Designing a minibinder against a Clavibacter C40 family peptidase

A cysteine, the hallmark residue of C40 peptidases, lies among the loops of the site studied here. The target is a Clavibacter member of this family, possibly just one domain, and the binder has 94 residues. Every structure and binding effect described here is a computed prediction, and none was measured.

Target sequence: PQQPAPSRPAPAPAPAPAPAPSGNAAQVAIAFAKSQLGEPYQLGGAGPSQWDCSGLVMMAYRAAGIDVGSHSVSSQYNRMQAQGRLVPFSQRQAGDIIFWNSGGGFYHDAISLGGDTIIAAPKPGDVVKIQGLWGGSDLMPYVGRPG

Starting binder: QEEFDPKERLRQLFFWVSKDPELAGKLTKEEFERILKYAEENPEKVAEALREFSGILNKMTPEEIVQLLREIAKSPEKILEIVRKLRERGFRLR

Structure prediction before any mutation:
């Protein structure tokens, strides 16, 4: 009577899990980000209990053993580009990093949960949350696929 | 030890206040560009200022953040003084 087991057991604790096998990186990063749901946004935050957008992305993938770049959106985009890991936005999958740029500079990123659903640390006064995709023309035409 | 890109952080704040229907237009593009230009020329000083008030931004209303940014836009070179006075006062927010 079996559905497949989840790729990870019940909720990841606040401590970072052991690095996942290379085929599971997106699942590990998503599980990490989900374990931070409800924690406050803080500009410049990279955990353990408060996050900004790029801090959440950075630490989620670090839990998967992947260095996606430093604690800035532009560093993360540039790392994906340098590694040849940019994928057209229309082909985005769960785990991909979605980037926002207003034409004058990067200002936001988030982890895709597939389709138009994301997990992010969105703005001051808010919390890490799952939400619908937004951004319109600010969305970069490429997403990053770290692993 | 974290890299802290002050221009990127300022763009995050500007985007947030510019998309709030109650705040749209209250911080002008010219005011924001004045802050960005100063940050480009003085990145370490602006990064220090942003680190000093990063935790307190969560306790400020969007209107208070706009007020702060407008004060900084008037005299961007005083950004540290402005931030430090706000911290000393405990925000007078509630």

Each variant is built on the best design so far and compared with it. Swaps are always in the binder.

1. In the binder, E3 touches target S70 and F15 rests on target Y107. R9 lies against target L43, forms a salt bridge with D52 and hydrogen-bonds to the H71 backbone. N58 bonds to the backbone of target Y41 and G125. Is E3N+R9H+F15K+N58W favourable or unfavourable for binding? Result: Strongly unfavourable, by prediction. No reliable complex emerges. Histidine, shorter than arginine and usually uncharged, may be unable to keep the salt bridge, but any of the swaps could be responsible.

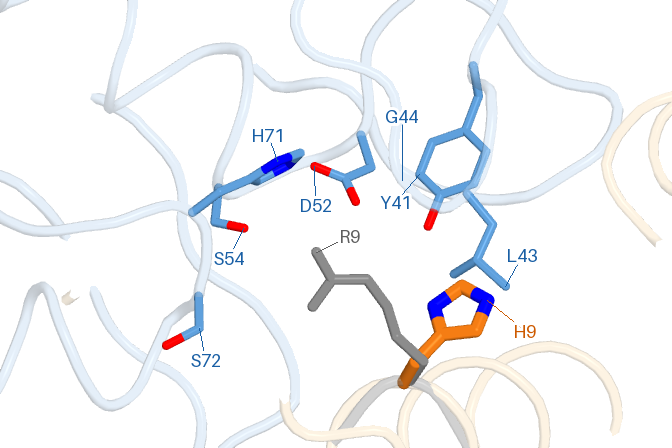
R9H near target L43, D52 and H71, with the old side chain gray, the new one orange and target residues blue. Throughout, dashed lines are the polar contacts of just the one model drawn; the text goes by what most predictions agree on, which may be fewer bonds.

2. Binder E2 grazes target H71, while E8 lies against target S72 and V73 and hydrogen-bonds to V73 and S74. N58 has its backbone bonds. Is E2D+E8M+N58H worth making? Result: Probably not; binding is predicted to fall sharply. The binder's placement becomes uncertain. Methionine cannot reproduce glutamate's hydrogen bonds, and histidine may not fit where asparagine does.

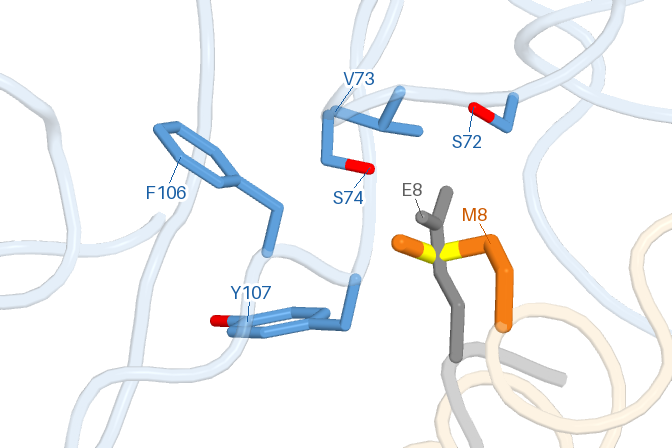
E8M beside target S72, V73 and S74.

3. Binder R11 leans on target G105, and G55 brushes target Q42. Q12 hydrogen-bonds to target Y41 and the Y107 backbone, and N58 to Y41 and G125. After R11S+Q12Y+G55T+N58W, does the binder hold the target more or less avidly? Result: Far less avidly, the prediction suggests. There is no trustworthy pose to inspect. Aromatic rings replace small amide groups at 12 and 58, plausibly crowding the interface and breaking hydrogen bonds.

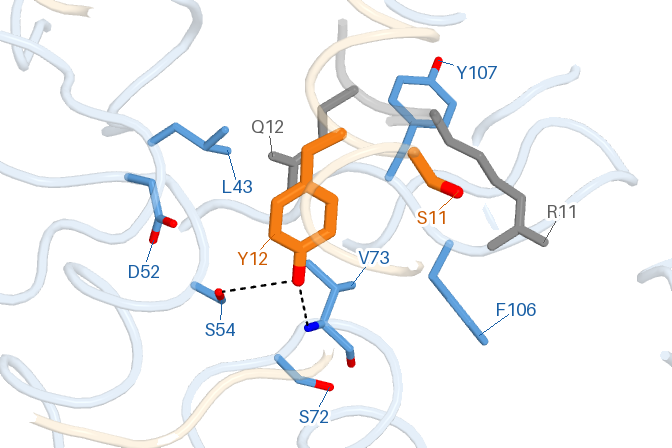
Q12Y and R11S, with target L43, D52, F106 and Y107.

4. Binder R9 pairs with target D52, R11 meets G105, F15 meets Y107, and N58 bonds to target backbone. Is R9Y+R11I+F15Y+N58D favourable or unfavourable? Result: Very unfavourable in the model, which cannot place the binder with confidence. Tyrosine offers D52 no positive charge, and aspartate lacks asparagine's hydrogen-bond donor. Every variant up to here alters N58, but never alone, so its role remains an inference.

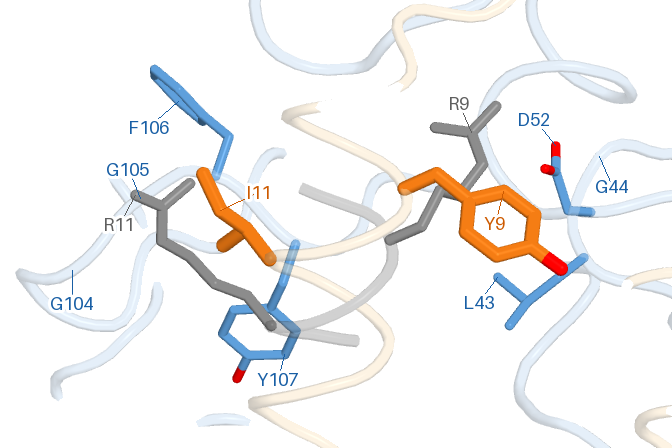
R9Y and R11I near target L43, D52 and G105.

5. Binder E8 reaches along target S72, V73 and S74, hydrogen-bonding to V73 and S74. Is E8S alone worthwhile? Result: Probably not; weaker binding is predicted. S8 only skims target S72 and V73, although binder R9 gains contact with H71. In this design, serine seems too short to supply the bonds that glutamate makes.

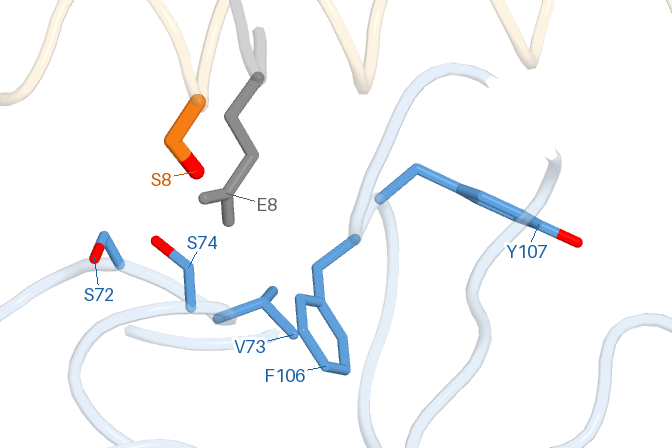
E8S next to target S72, V73 and S74.

6. Binder E3 touches target S70, F4 covers G44, and E8 bonds to V73 and S74. After E3H+F4Y+E8I, is binding more or less avid? Result: Less avid, as modelled. H3 finds no lasting partner, Y4 still covers target G44, and I8 touches only S72. Binder R9 and Q12 pick up contacts, but Q12 no longer rests on target Y107, and binder S54 leaves L43. The missing hydrogen bonds at position 8 may again contribute.

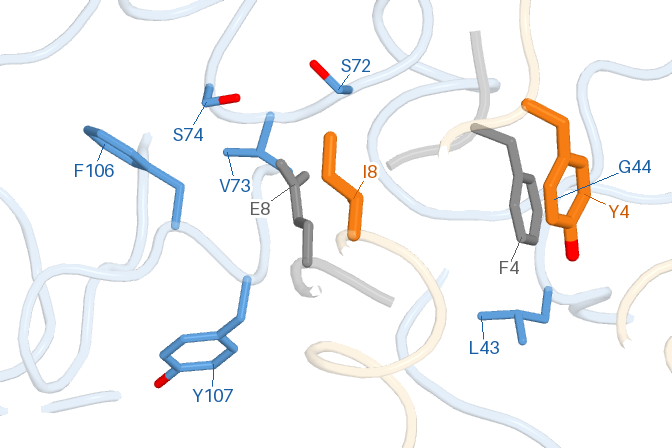
E8I and F4Y, with target G44, S72, V73 and S74.

7. Binder E2 and E3 lie by target H71 and S70, and E8 bonds to V73 and S74. Is E2S+E3S+E8F favourable or unfavourable? Result: A large loss of binding is predicted, with no dependable pose. Phenylalanine puts a bulky nonpolar ring beside target serines, a likely mismatch. The variant also removes several negative charges, so the cause is unresolved.

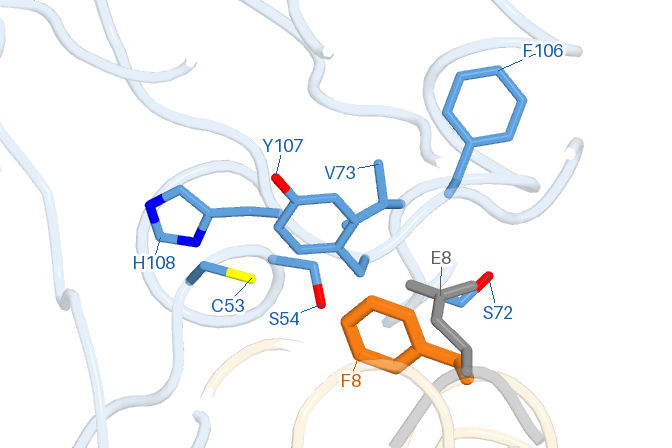
E8F near target S72, V73 and F106.

8. Binder F15, in the first helix, lays its ring against target Y107. Is F15G worth making? Result: Probably, yes; a gain in binding is predicted, and this becomes the best design so far. G15 scarcely meets target Y107. Binder Q12 stops resting on Y107, gaining contact with L43 and a hydrogen bond to D52. R9 gains contact with target H71, while E8 loses its bonds to S74. Glycine generally destabilises helices, but removing the ring may let this one seat better.

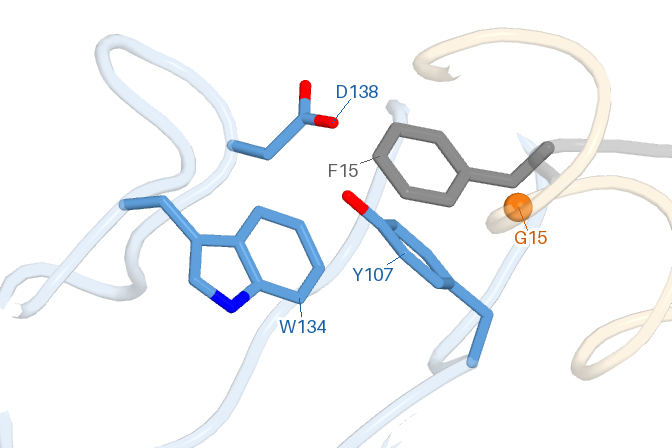
F15G beside target Y107, W134 and D138.

9. Binder K19 forms a salt bridge with target D138. After K19A, does the binder bind more or less avidly? Result: Apparently neither; predicted binding is about the same, and the swap is not kept. A19 lightly touches target Y107 and W134, and binder E8 and Q12 shed some contacts. The salt bridge seems to add little, as is common when water competes for both charges.

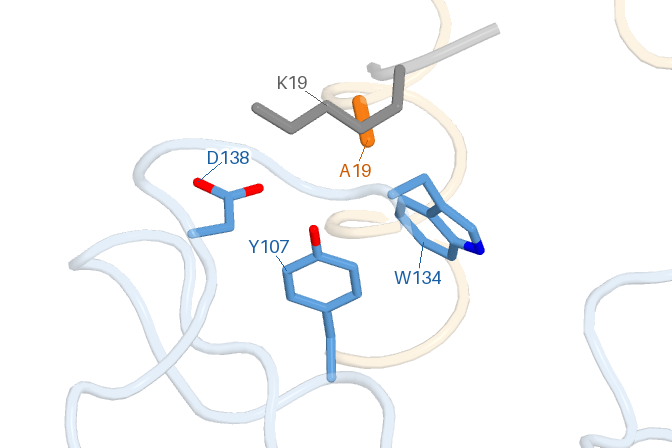
K19A with target Y107, W134 and D138.

10. Binder F4 covers target G44, and R11 touches G105 and bonds to the G104 backbone. Binder L13 and S54 both meet target L43, and S54 also hydrogen-bonds to Q42. Is F4W+R11K+L13I+S54E favourable or unfavourable? Result: Strongly unfavourable, by prediction, leaving no credible complex. A longer, charged side chain at 54 may sit poorly against the nonpolar L43, though the other swaps could matter as much.

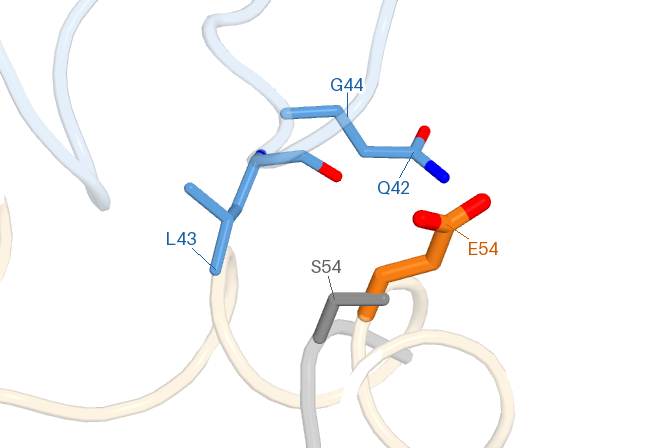
S54E beside target Q42, L43 and G44.

11. Binder E8 now touches target S72 and V73 and bonds to the V73 backbone. W16 lies against target K123 and P124, while K29 has no regular partner. Is E8S+W16Y+K29R worthwhile? Result: Probably, yes; stronger binding is expected, and all three swaps carry forward. S8 touches target S72, Y16 keeps tryptophan's partners, and R29 just reaches S102 and G104. Binder N58 gains contact with target G125, while Q12 and S54 each give up an interaction. E8S hurts in variant 5, but may cost less now that glutamate's S74 bonds are already gone, or its companions may outweigh it.

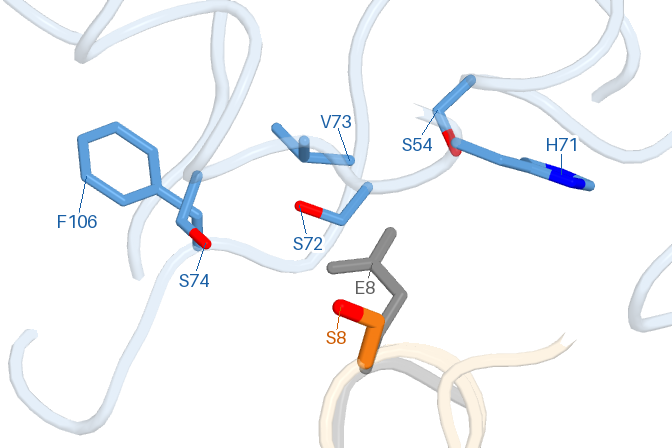
E8S near target H71, S72 and V73.

12. Binder R11 leans on target G105, D20 has no consistent contact, and L57 meets target L43. After R11M+D20S+L57F, is binding more or less avid? Result: Much less avid, according to the prediction. The complex cannot be modelled reliably. Phenylalanine may be too large at 57, or methionine a poor partner for the exposed backbone of the target's glycine-rich loop.

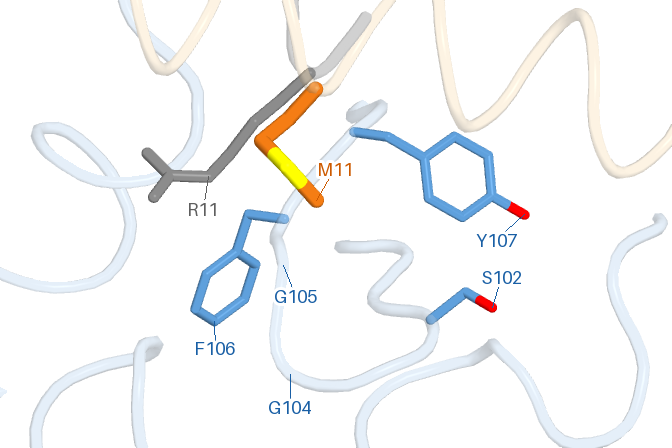
R11M beside target S102, G104 and G105.

13. Binder E2 grazes target H71, and K19 touches Y107 and pairs with D138. Binder S54 bonds to target Q42 and, like L57, meets L43. Is E2Y+K19L+S54A+L57V favourable or unfavourable? Result: Favourable, as computed, making this the best design so far. Y2 settles on target A46, L19 on W134 and V57 on P124. A54 keeps contact with L43 and bonds to Q42 through its backbone. Binder F53 now reaches target L43, and N58 reaches P124. Better matching of nonpolar surfaces probably helps, though no single swap can be credited.

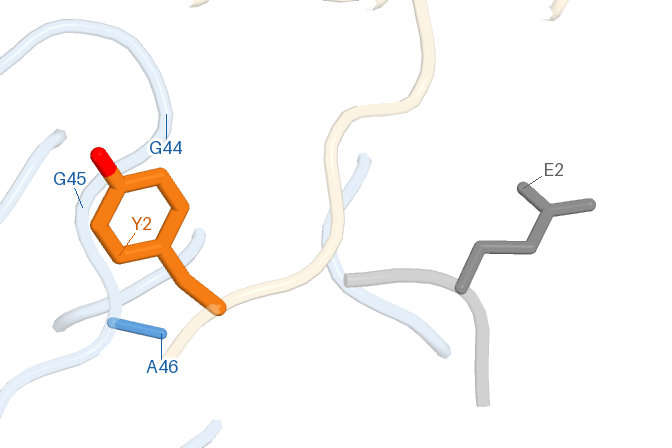
E2Y with target G44, G45 and A46.

14. Binder R9 engages target L43, D52 and H71, and G15 skims Y107. Y16 lies against target K123 and P124, and L19 against W134. Is R9A+G15A+Y16H+L19G worth making? Result: Probably not; predicted binding falls steeply. A9 retains only target L43, and G19 has no stable contact. A15 meets target Y107, and H16 keeps the same partners. Binder Q12 loses L43 and its D52 bond, despite new contacts from D5 and N58. Stripping away the bonds to target D52 and H71 is a likely cause, though not an isolated one.

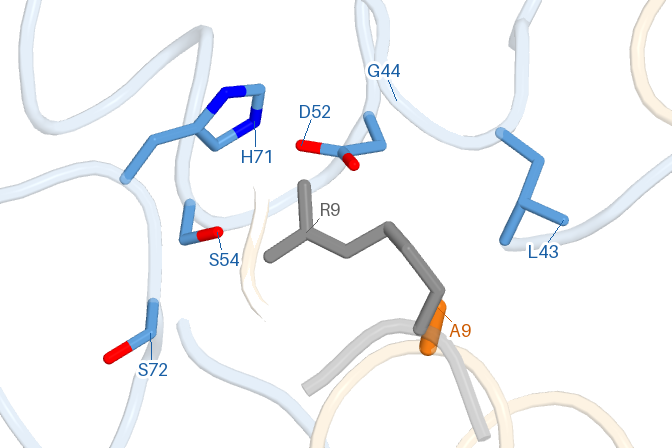
R9A near target L43, D52 and H71.

15. Binder Y2 rests on target A46 and V57 on P124. Q12 hydrogen-bonds to target Y41 and D52 and touches L43 and C53. After Y2T+Q12A+V57Y, does the binder bind more or less avidly? Result: Far less avidly, the model suggests, and no convincing pose remains. Alanine cannot make glutamine's bonds beside the cysteine, and a ring at 57 may crowd the interface, as suspected in variant 12.

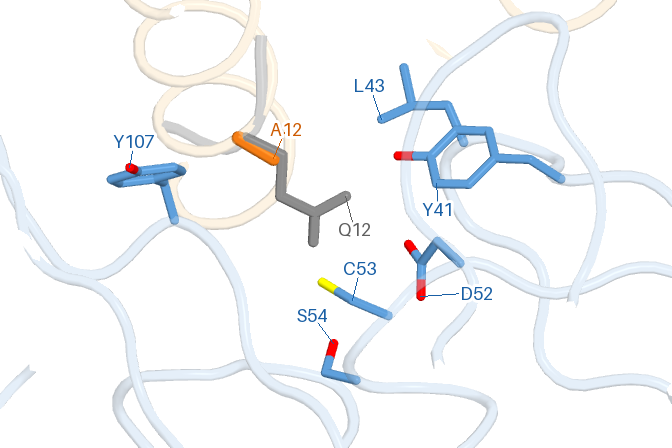
Q12A among target Y41, L43, D52 and C53.

16. Binder Y2 touches target A46, F14 brushes G104, and R29 hydrogen-bonds to the G103 backbone. Is Y2S+F14G+R29F favourable or unfavourable? Result: Highly unfavourable, by prediction, with the binder's position left in doubt. Serine offers little nonpolar surface, and phenylalanine cannot make arginine's bond. Glycine at 14 might also loosen the binder's own fold.

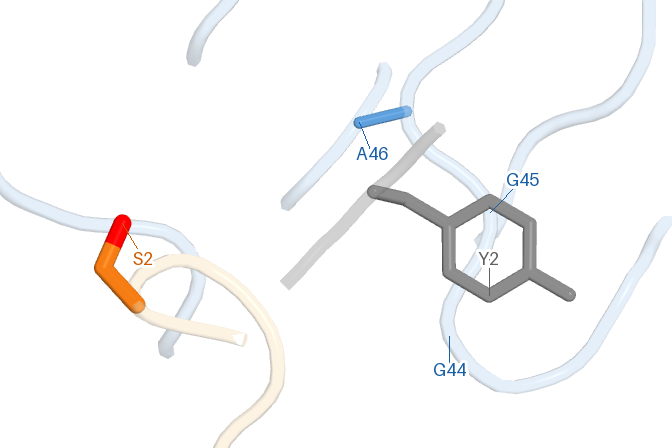
Y2S beside target G44, G45 and A46.

The best design overall is variant 13, which is predicted to bind far better than the start and has a confidently modelled interface. It carries E2Y+E8S+F15G+W16Y+K19L+K29R+S54A+L57V.

Final binder: QYEFDPKSRLRQLFGYVSLDPELAGKLTREEFERILKYAEENPEKVAEALREFAGIVNKMTPEEIVQLLREIAKSPEKILEIVRKLRERGFRLR

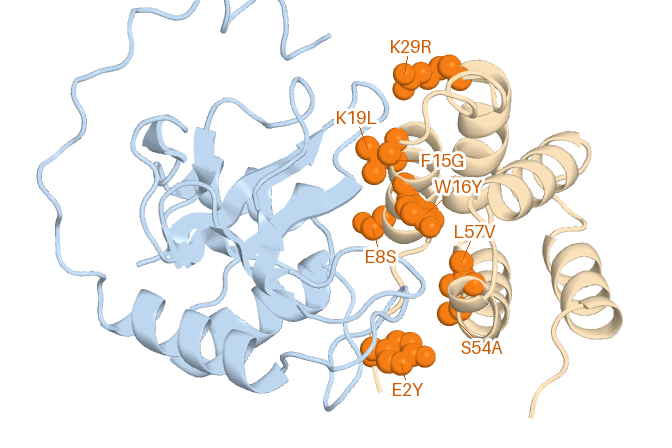
The final complex, with the target pale blue, the binder pale orange and side chains that differ from the start as orange spheres.

The predictions favour a polar centre surrounded by close-fitting nonpolar contacts. Binder R9 supplies a long, positive side chain for target D52 and H71, Q12 an amide for Y41 and D52, and N58 an amide for the Y41 and G125 backbone. Arginines at 11 and 29 meet the target's glycine-rich loop. Every variant altering 9, 11, 12 or 58 is predicted to bind far worse, although each also contains other swaps.

Around that centre, binder L13, F53 and the small A54 gather on target L43. Rings at 2 and 4 cover target A46 and G44, Y16 meets K123 and P124, the compact V57 meets P124, and L19 meets W134. Glycine at 15, facing target Y107, is the only swap shown to improve predicted binding by itself. Serine at 8 bonds to target S72 in the final design, but its value appears to depend on the surrounding residues.

The predictions argue, tentatively, against large nonpolar side chains at 8, aromatic rings at 12, 57 or 58, and glutamate at 54. They give little reason to preserve the salt bridge to target D138, and much more to protect the bonds to target D52.